The target was the ferredoxin subunit of nitrite reductase and ring-hydroxylating dioxygenase from Acidobacteriota.

Target sequence: MIVKLCDAKDLPAAGELKSFRGGKDFEICITPSQEGAGKLLAFDNRCPHQHAPLSAGHMDGCRVVCPYHAWSWDVTTGKSDNAADPDLPRYEVRQYGDEVFIQLPGSAG

Starting minibinder sequence: SELRLLERAFREFLRTRDPEPLMRLYRRLARRYGRKRAMREAVRVMRRLMTASPRHARIYEELRRSERPFYSMEGMFRFIAERLRRQ

This is the structural model for those sequences.
Amino acid sequence: MIVKLCDAKDLPAAGELKSFRGGKDFEICITPSQEGAGKLLAFDNRCPHQHAPLSAGHMDGCRVVCPYHAWSWDVTTGKSDNAADPDLPRYEVRQYGDEVFIQLPGSAG
Amino acid sequence: SELRLLERAFREFLRTRDPEPLMRLYRRLARRYGRKRAMREAVRVMRRLMTASPRHARIYEELRRSERPFYSMEGMFRFIAERLRRQ
Repeated sequence: MIVKLCDAKDLPAAGELKSFRGGKDFEICITPSQEGAGKLLAFDNRCPHQHAPLSAGHMDGCRVVCPYHAWSWDVTTGKSDNAADPDLPRYEVRQYGDEVFIQLPGSAG
Repeated sequence: SELRLLERAFREFLRTRDPEPLMRLYRRLARRYGRKRAMREAVRVMRRLMTASPRHARIYEELRRSERPFYSMEGMFRFIAERLRRQ
């Protein structure tokens, strides 16, 4: 399911975090990649541990750090720094002109 | 360097089990540099120092697995202090 997430002008600066609604069931955190101009990284805004809003946390290099217990994930892979921790769900996101679209898991209509 | 101040204060906190000087320093840094930048530096120091020994690493794992959310770095520092005092 492909959904418009936001206008490009509403994106945060590289290294910053901002969340947007992805339909009824998803809150999506976006951060522009510091490595390549125009690249966007998108992941579930709910921390896998206790659903803290990851957009309220911070970036440390390519890792997002949760504000509640400081768990962290590499946003380019979704992998935790601790192998026993669950992965962070990531989503394909693309910018077309002034609009940003995200591919979400399908829902029964 | 502001990182060096946090590391020294955190080492002293681990030695004395008193979080108050560390919390005062953290609040000053958060006021001066913003909460997100201060938290990034504090988390880096905490992660490095707490994983440097088995006892501190176990306390750090208890913090990470706590069902209680922490809404501030000070809350995390108080949690660590409570566990350090259990002997």

All structures were modeled, and every effect on binding was predicted rather than measured.

Trial 1 introduced R40K+R64Y+S66D+E67A into the binder. Arg40 had rested against target His58 and Asp60, Arg64 had engaged target Trp71 and Asp85, and the backbones of Ser66 and Glu67 had hydrogen-bonded to target Gln50. The variant ranked far worse than the starting baseline and could not be placed reliably. Losing the Arg64 salt bridge to target Asp85 may have contributed, but no mutation was isolated.

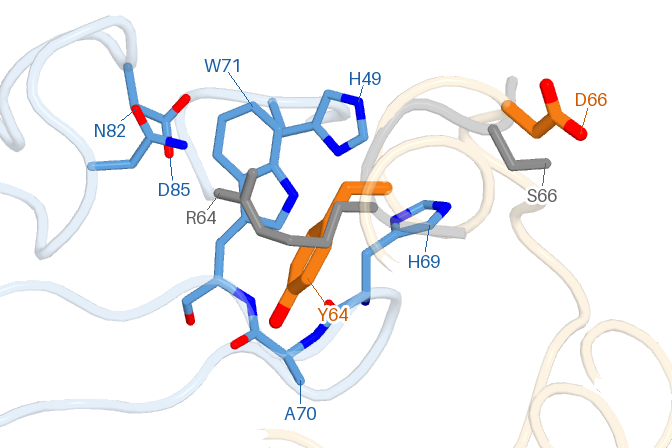
R64Y and S66D laid onto the earlier pose near target His69, Trp71 and Asp85, with old side chains gray, new ones orange and target residues blue. The close-ups each come from a single predicted structure, whose polar contacts are dashed; a bond that most other predictions lack is treated as absent in the text.

Trial 2 combined V43T+L63V+R64E+S66A. Binder Val43 had contacted target Ala70, Leu63 and Ser66 had met target His69, and Arg64 had paired with target Asp85. The predicted loss was large, and no dependable pose emerged. Glutamate at position 64 might have repelled that aspartate, although the other mutations could also have mattered.

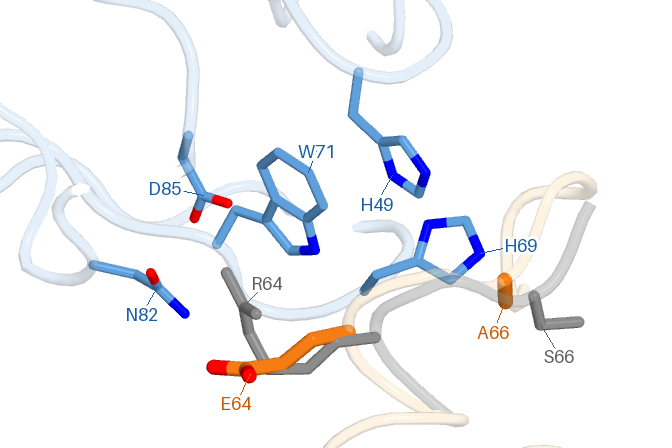
R64E and S66A laid onto the earlier pose near target His69, Trp71 and Asp85.

Trial 3 tested L63F in the binder's fourth helix, where leucine had only grazed target His69. The mutation was predicted to boost binding and entered the baseline. Phe63 packed against the histidine, suggesting that a larger, flat aromatic side chain covered a ring that leucine could scarcely reach.

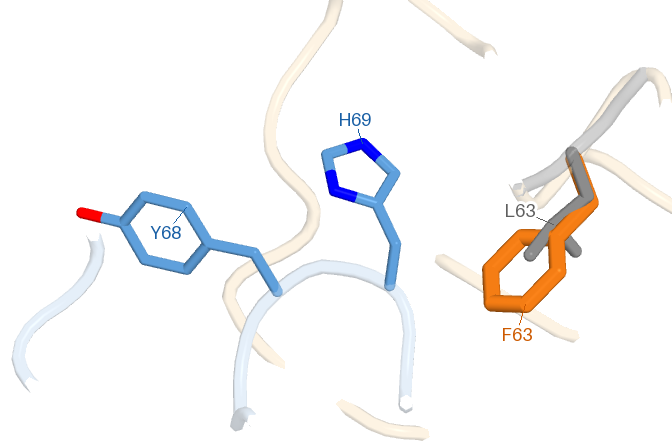
L63F beside target Tyr68 and His69.

In trial 4, M39Q replaced a third-helix methionine lying against target His58 and Pro67. The ranking was essentially unchanged, and the baseline stood. Gln39 kept only the histidine contact, while binder Lys36 gained packing against target Gly57, perhaps offsetting the difference.

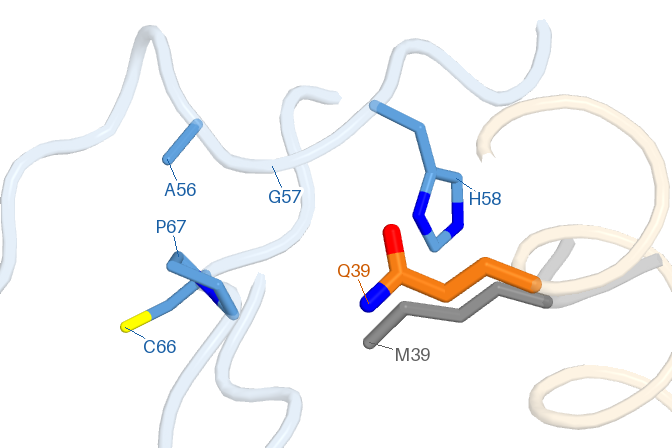
M39Q near target Gly57, His58 and Pro67.

Trial 5, R65S, removed a fourth-helix arginine that had leaned on target Trp71 and formed a salt bridge with target Asp85. The mutation was computed to be neutral and was not adopted. Ser65 made no lasting contact, so the arginine appeared dispensable, possibly because binder Arg64 engaged the same partners.

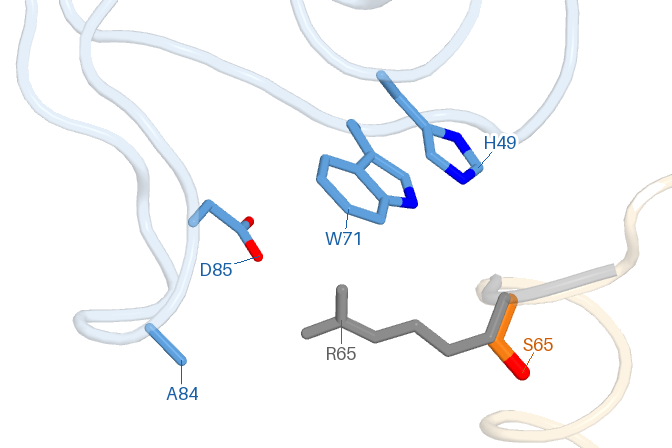
R65S near target Trp71 and Asp85.

Trial 6 applied K36N+R44Q+R65F+F70R. Binder Lys36 had contacted target Gly57 and His58, Arg44 and Arg65 had paired with target Asp60 and Asp85 respectively, and Phe70 had lain against target His69. The set was computed to be strongly unfavorable, with no trustworthy pose. Removing salt bridges and aromatic packing together was a plausible cause.

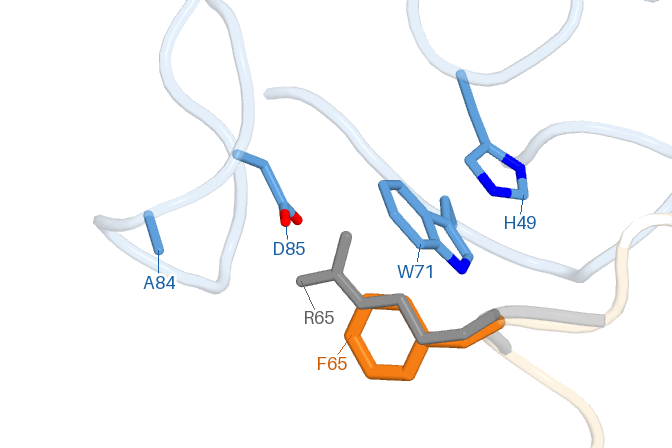
R65F near target His49, Trp71 and Asp85.

Trial 7 made the single mutation R40G in the third helix, where arginine had packed against target His58 and Asp60. It was predicted to diminish binding sharply. Gly40 retained only a glancing contact with the histidine. The long side chain probably supplied important surface beside the acidic residue, and flexible glycine may also have loosened the helix.

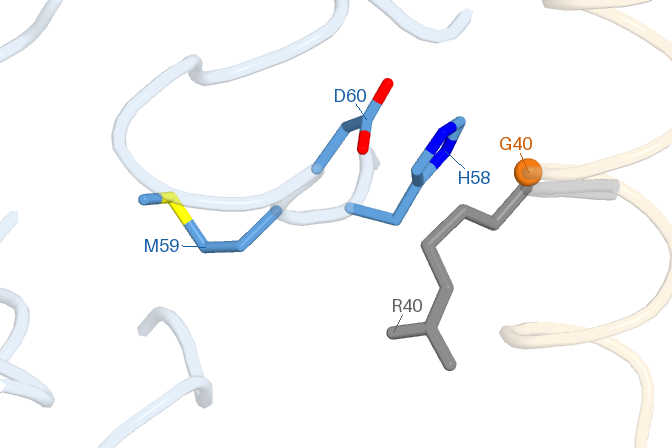
R40G beside target His58, Met59 and Asp60.

In trial 8, M39T+R44L+R65E+F70W altered the binder methionine on target His58 and Pro67, the arginines paired with target Asp60 and Asp85, and the phenylalanine on target His69. It ranked far worse, and its placement was uncertain. Leucine and glutamate could not have replaced those salt bridges, but the individual effects remained unresolved.

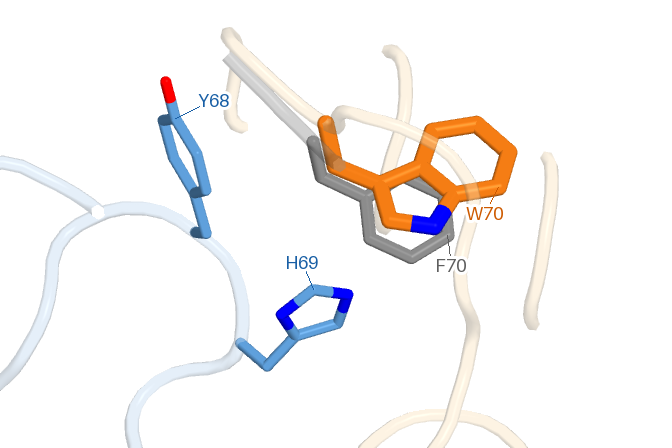
F70W laid onto the earlier pose beside target Tyr68 and His69.

Trial 9 introduced M39K+R47Q+R64Y+R65G. Binder Met39 had touched target His58 and Pro67, Arg47 had paired with target Asp81, and Arg64 and Arg65 had shared target Trp71 and Asp85. A large predicted loss followed, without a reliable pose. Although Arg65 alone had been expendable, removing all three arginines may have left too little positive charge opposite the aspartates.

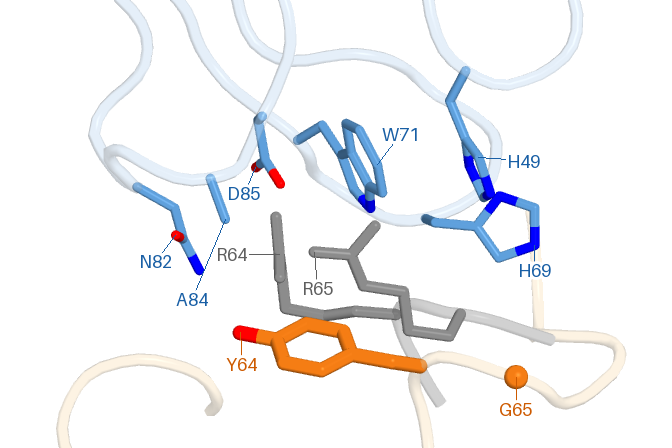
R64Y and R65G laid onto the earlier pose near target Trp71 and Asp85.

Trial 10 tested T16S+M73F in the first and fifth helices, where neither residue had steadily touched the target. The pair was computed to be highly unfavorable. Neither replacement made steady contact, although binder Met39 lost its packing against target Pro67. The contacts did not explain so large an effect.

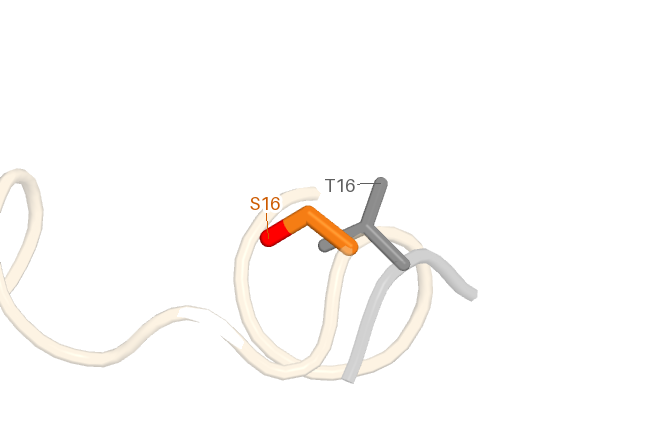
T16S, with no target residue close enough to be drawn.

Trial 11 paired M39Q+F70L, changing the methionine on target His58 and Pro67 and the loop phenylalanine on target His69. The design ranked far worse. Gln39 and Leu70 still met their respective histidines, but binder Ser66 lost its backbone hydrogen bond to target Gln50. Because M39Q alone had been neutral, F70L was implicated, at least in this pairing; the aromatic ring may have helped position the loop.

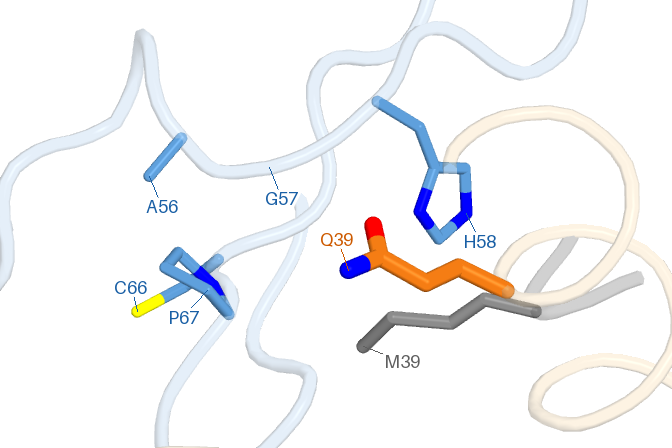
M39Q beside target Ala56, His58 and Pro67.

Trial 12 combined G34P+M39Q+R65S+Y71P. Binder Gly34 had lacked a steady partner, Met39 had touched target His58 and Pro67, Arg65 had engaged target Trp71 and Asp85, and Tyr71 had rested on target Tyr68. The result was a predicted gain, and all four mutations joined the baseline. Pro71 kept the tyrosine contact, Gln39 and Ser65 merely brushed the target, and Pro34 made no steady contact. Since M39Q and R65S had each been neutral, the prolines may have helped by stiffening their loops, though neither was tested alone.

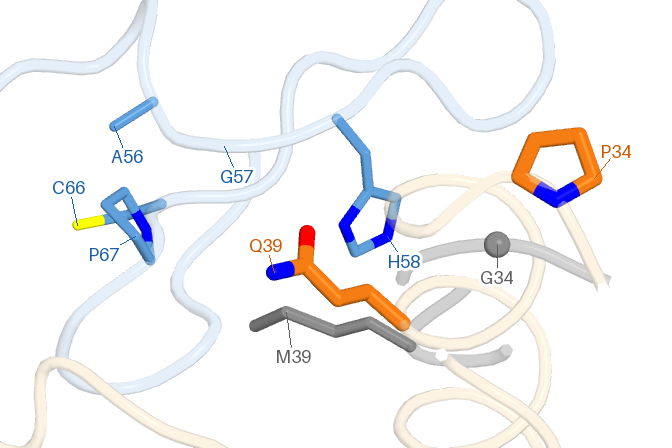
M39Q and G34P with target Ala56, Gly57, His58 and Pro67.

Trial 13 placed A52E in the third helix, at a site without steady target contact. It ranked about level with the baseline and was not retained. Glu52 likewise found no partner, consistent with a position outside the interface.

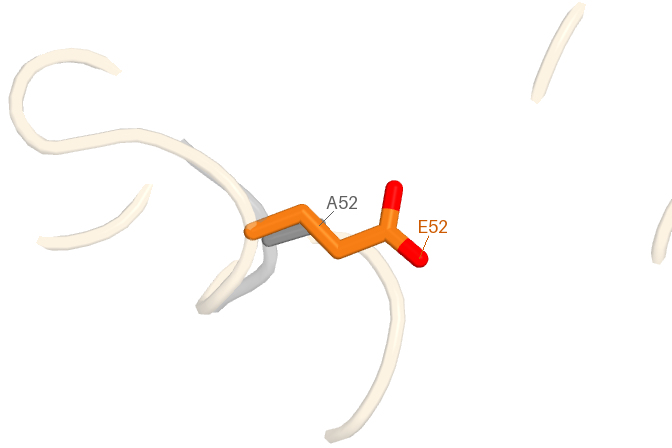
A52E, with no target residue near enough to be drawn.

In trial 14, F70L+M73F exchanged the phenylalanine on target His69 and a methionine with no regular target partner. Binding was predicted to diminish greatly. Leu70 only skimmed target Pro67, Tyr68 and His69, and Phe73 made no lasting contact. This again suggested a need for the ring at position 70, but M73F had also featured in an earlier loss.

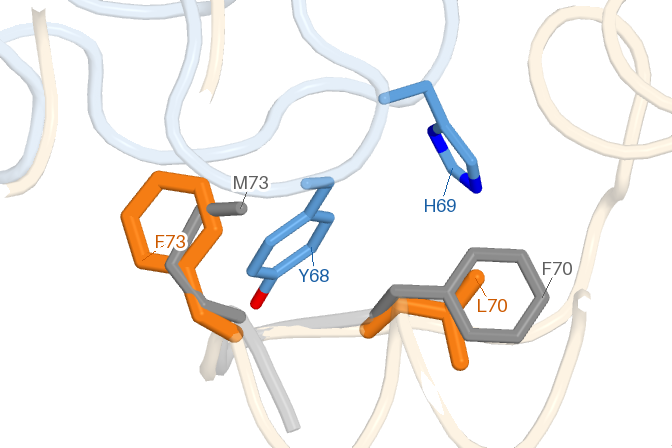
F70L and M73F with target Tyr68 and His69.

Trial 15 tested Q39P+R68E. Binder Gln39 had lightly touched target Ala56, Gly57 and His58, while the loop backbone at Arg68 had hydrogen-bonded to target His69. The pair ranked better and became the baseline. Glu68 preserved that bond, which required no particular side chain, and Pro39 just grazed target His58. Nearby, binder Lys36 moved a hydrogen bond from the backbone of target Ser55 to that of Ala56, binder Arg40 gained one to the backbone of target Met59, and binder Val43 regained packing on target Ala70 that had lapsed in trial 12. Proline may have reseated the third helix, but its effect was not separated from the charge reversal.

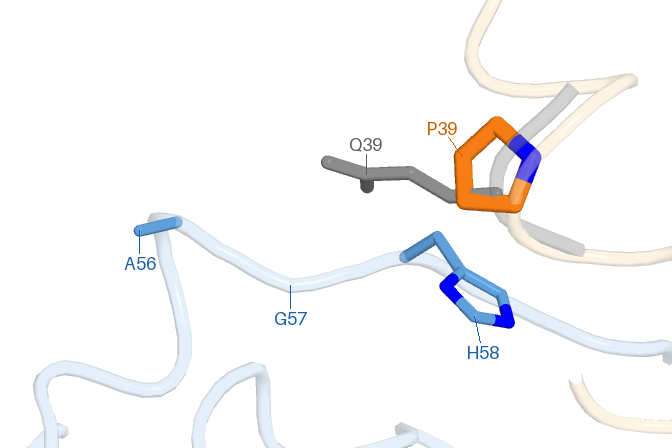
Q39P beside target Ala56, Gly57 and His58.

Trial 16 introduced R32K+F63I+P71Y+M76R. Binder Arg32 had lacked steady contact, Phe63 had packed against target His69, Pro71 had rested on target Tyr68, and Met76 had brushed target Pro67 and Tyr68. The predicted loss was large. The pose shifted, Tyr71 alone among the new residues held a steady contact, and binder Arg40 and Arg47 lost their hydrogen bonds to the target backbone. Losing the Phe63 ring probably contributed, in keeping with trial 3.

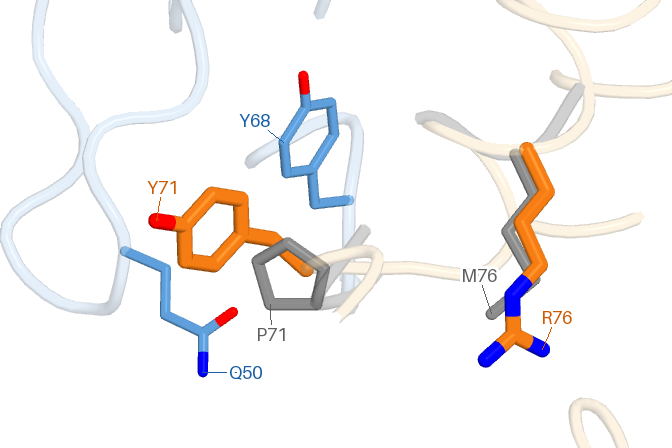
M76R and P71Y near target Gln50 and Tyr68, with the old binder laid onto the new pose.

The best design came from trial 15. It carried G34P+M39P+L63F+R65S+R68E+Y71P, ranked far better than the start and had a confidently predicted interface.

Final sequence: SELRLLERAFREFLRTRDPEPLMRLYRRLARRYPRKRAPREAVRVMRRLMTASPRHARIYEEFRSSEEPFPSMEGMFRFIAERLRRQ

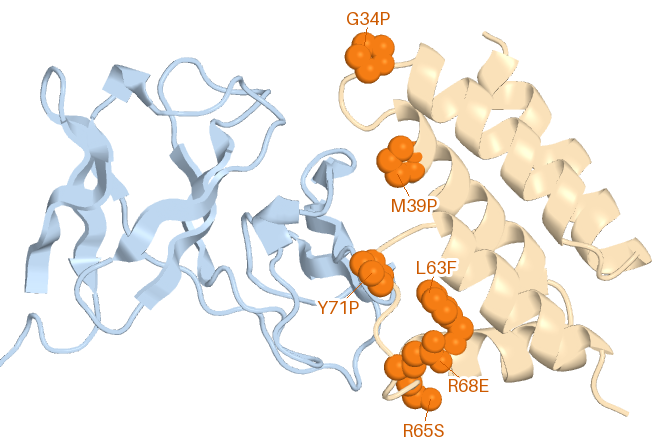
The final complex, with the target pale blue, the binder pale orange and side chains differing from the start as orange spheres.

Overall, the predictions favored aromatic rings at binder positions 63 and 70 against target His69, and a long side chain, Arg40, across target His58 and Asp60. The best model also paired binder Arg44 and Arg64 with target Asp60 and Asp85, with Arg64 additionally lying on target Trp71. Binder Lys36 and Arg47 hydrogen-bonded to the target backbone, Val43 supplied compact nonpolar packing, and the backbone at positions 66 and 68 held target His69. Binder Pro69 and Pro71 covered target Tyr68, and prolines at 34 and 39 were favored in combination with other mutations, whereas positions 52 and 65 tolerated the single changes tried. The predictions argued against glycine at 40 and, less directly, against aliphatic residues at 63 or 70, phenylalanine at 73 and the simultaneous removal of several arginines facing the target's aspartates.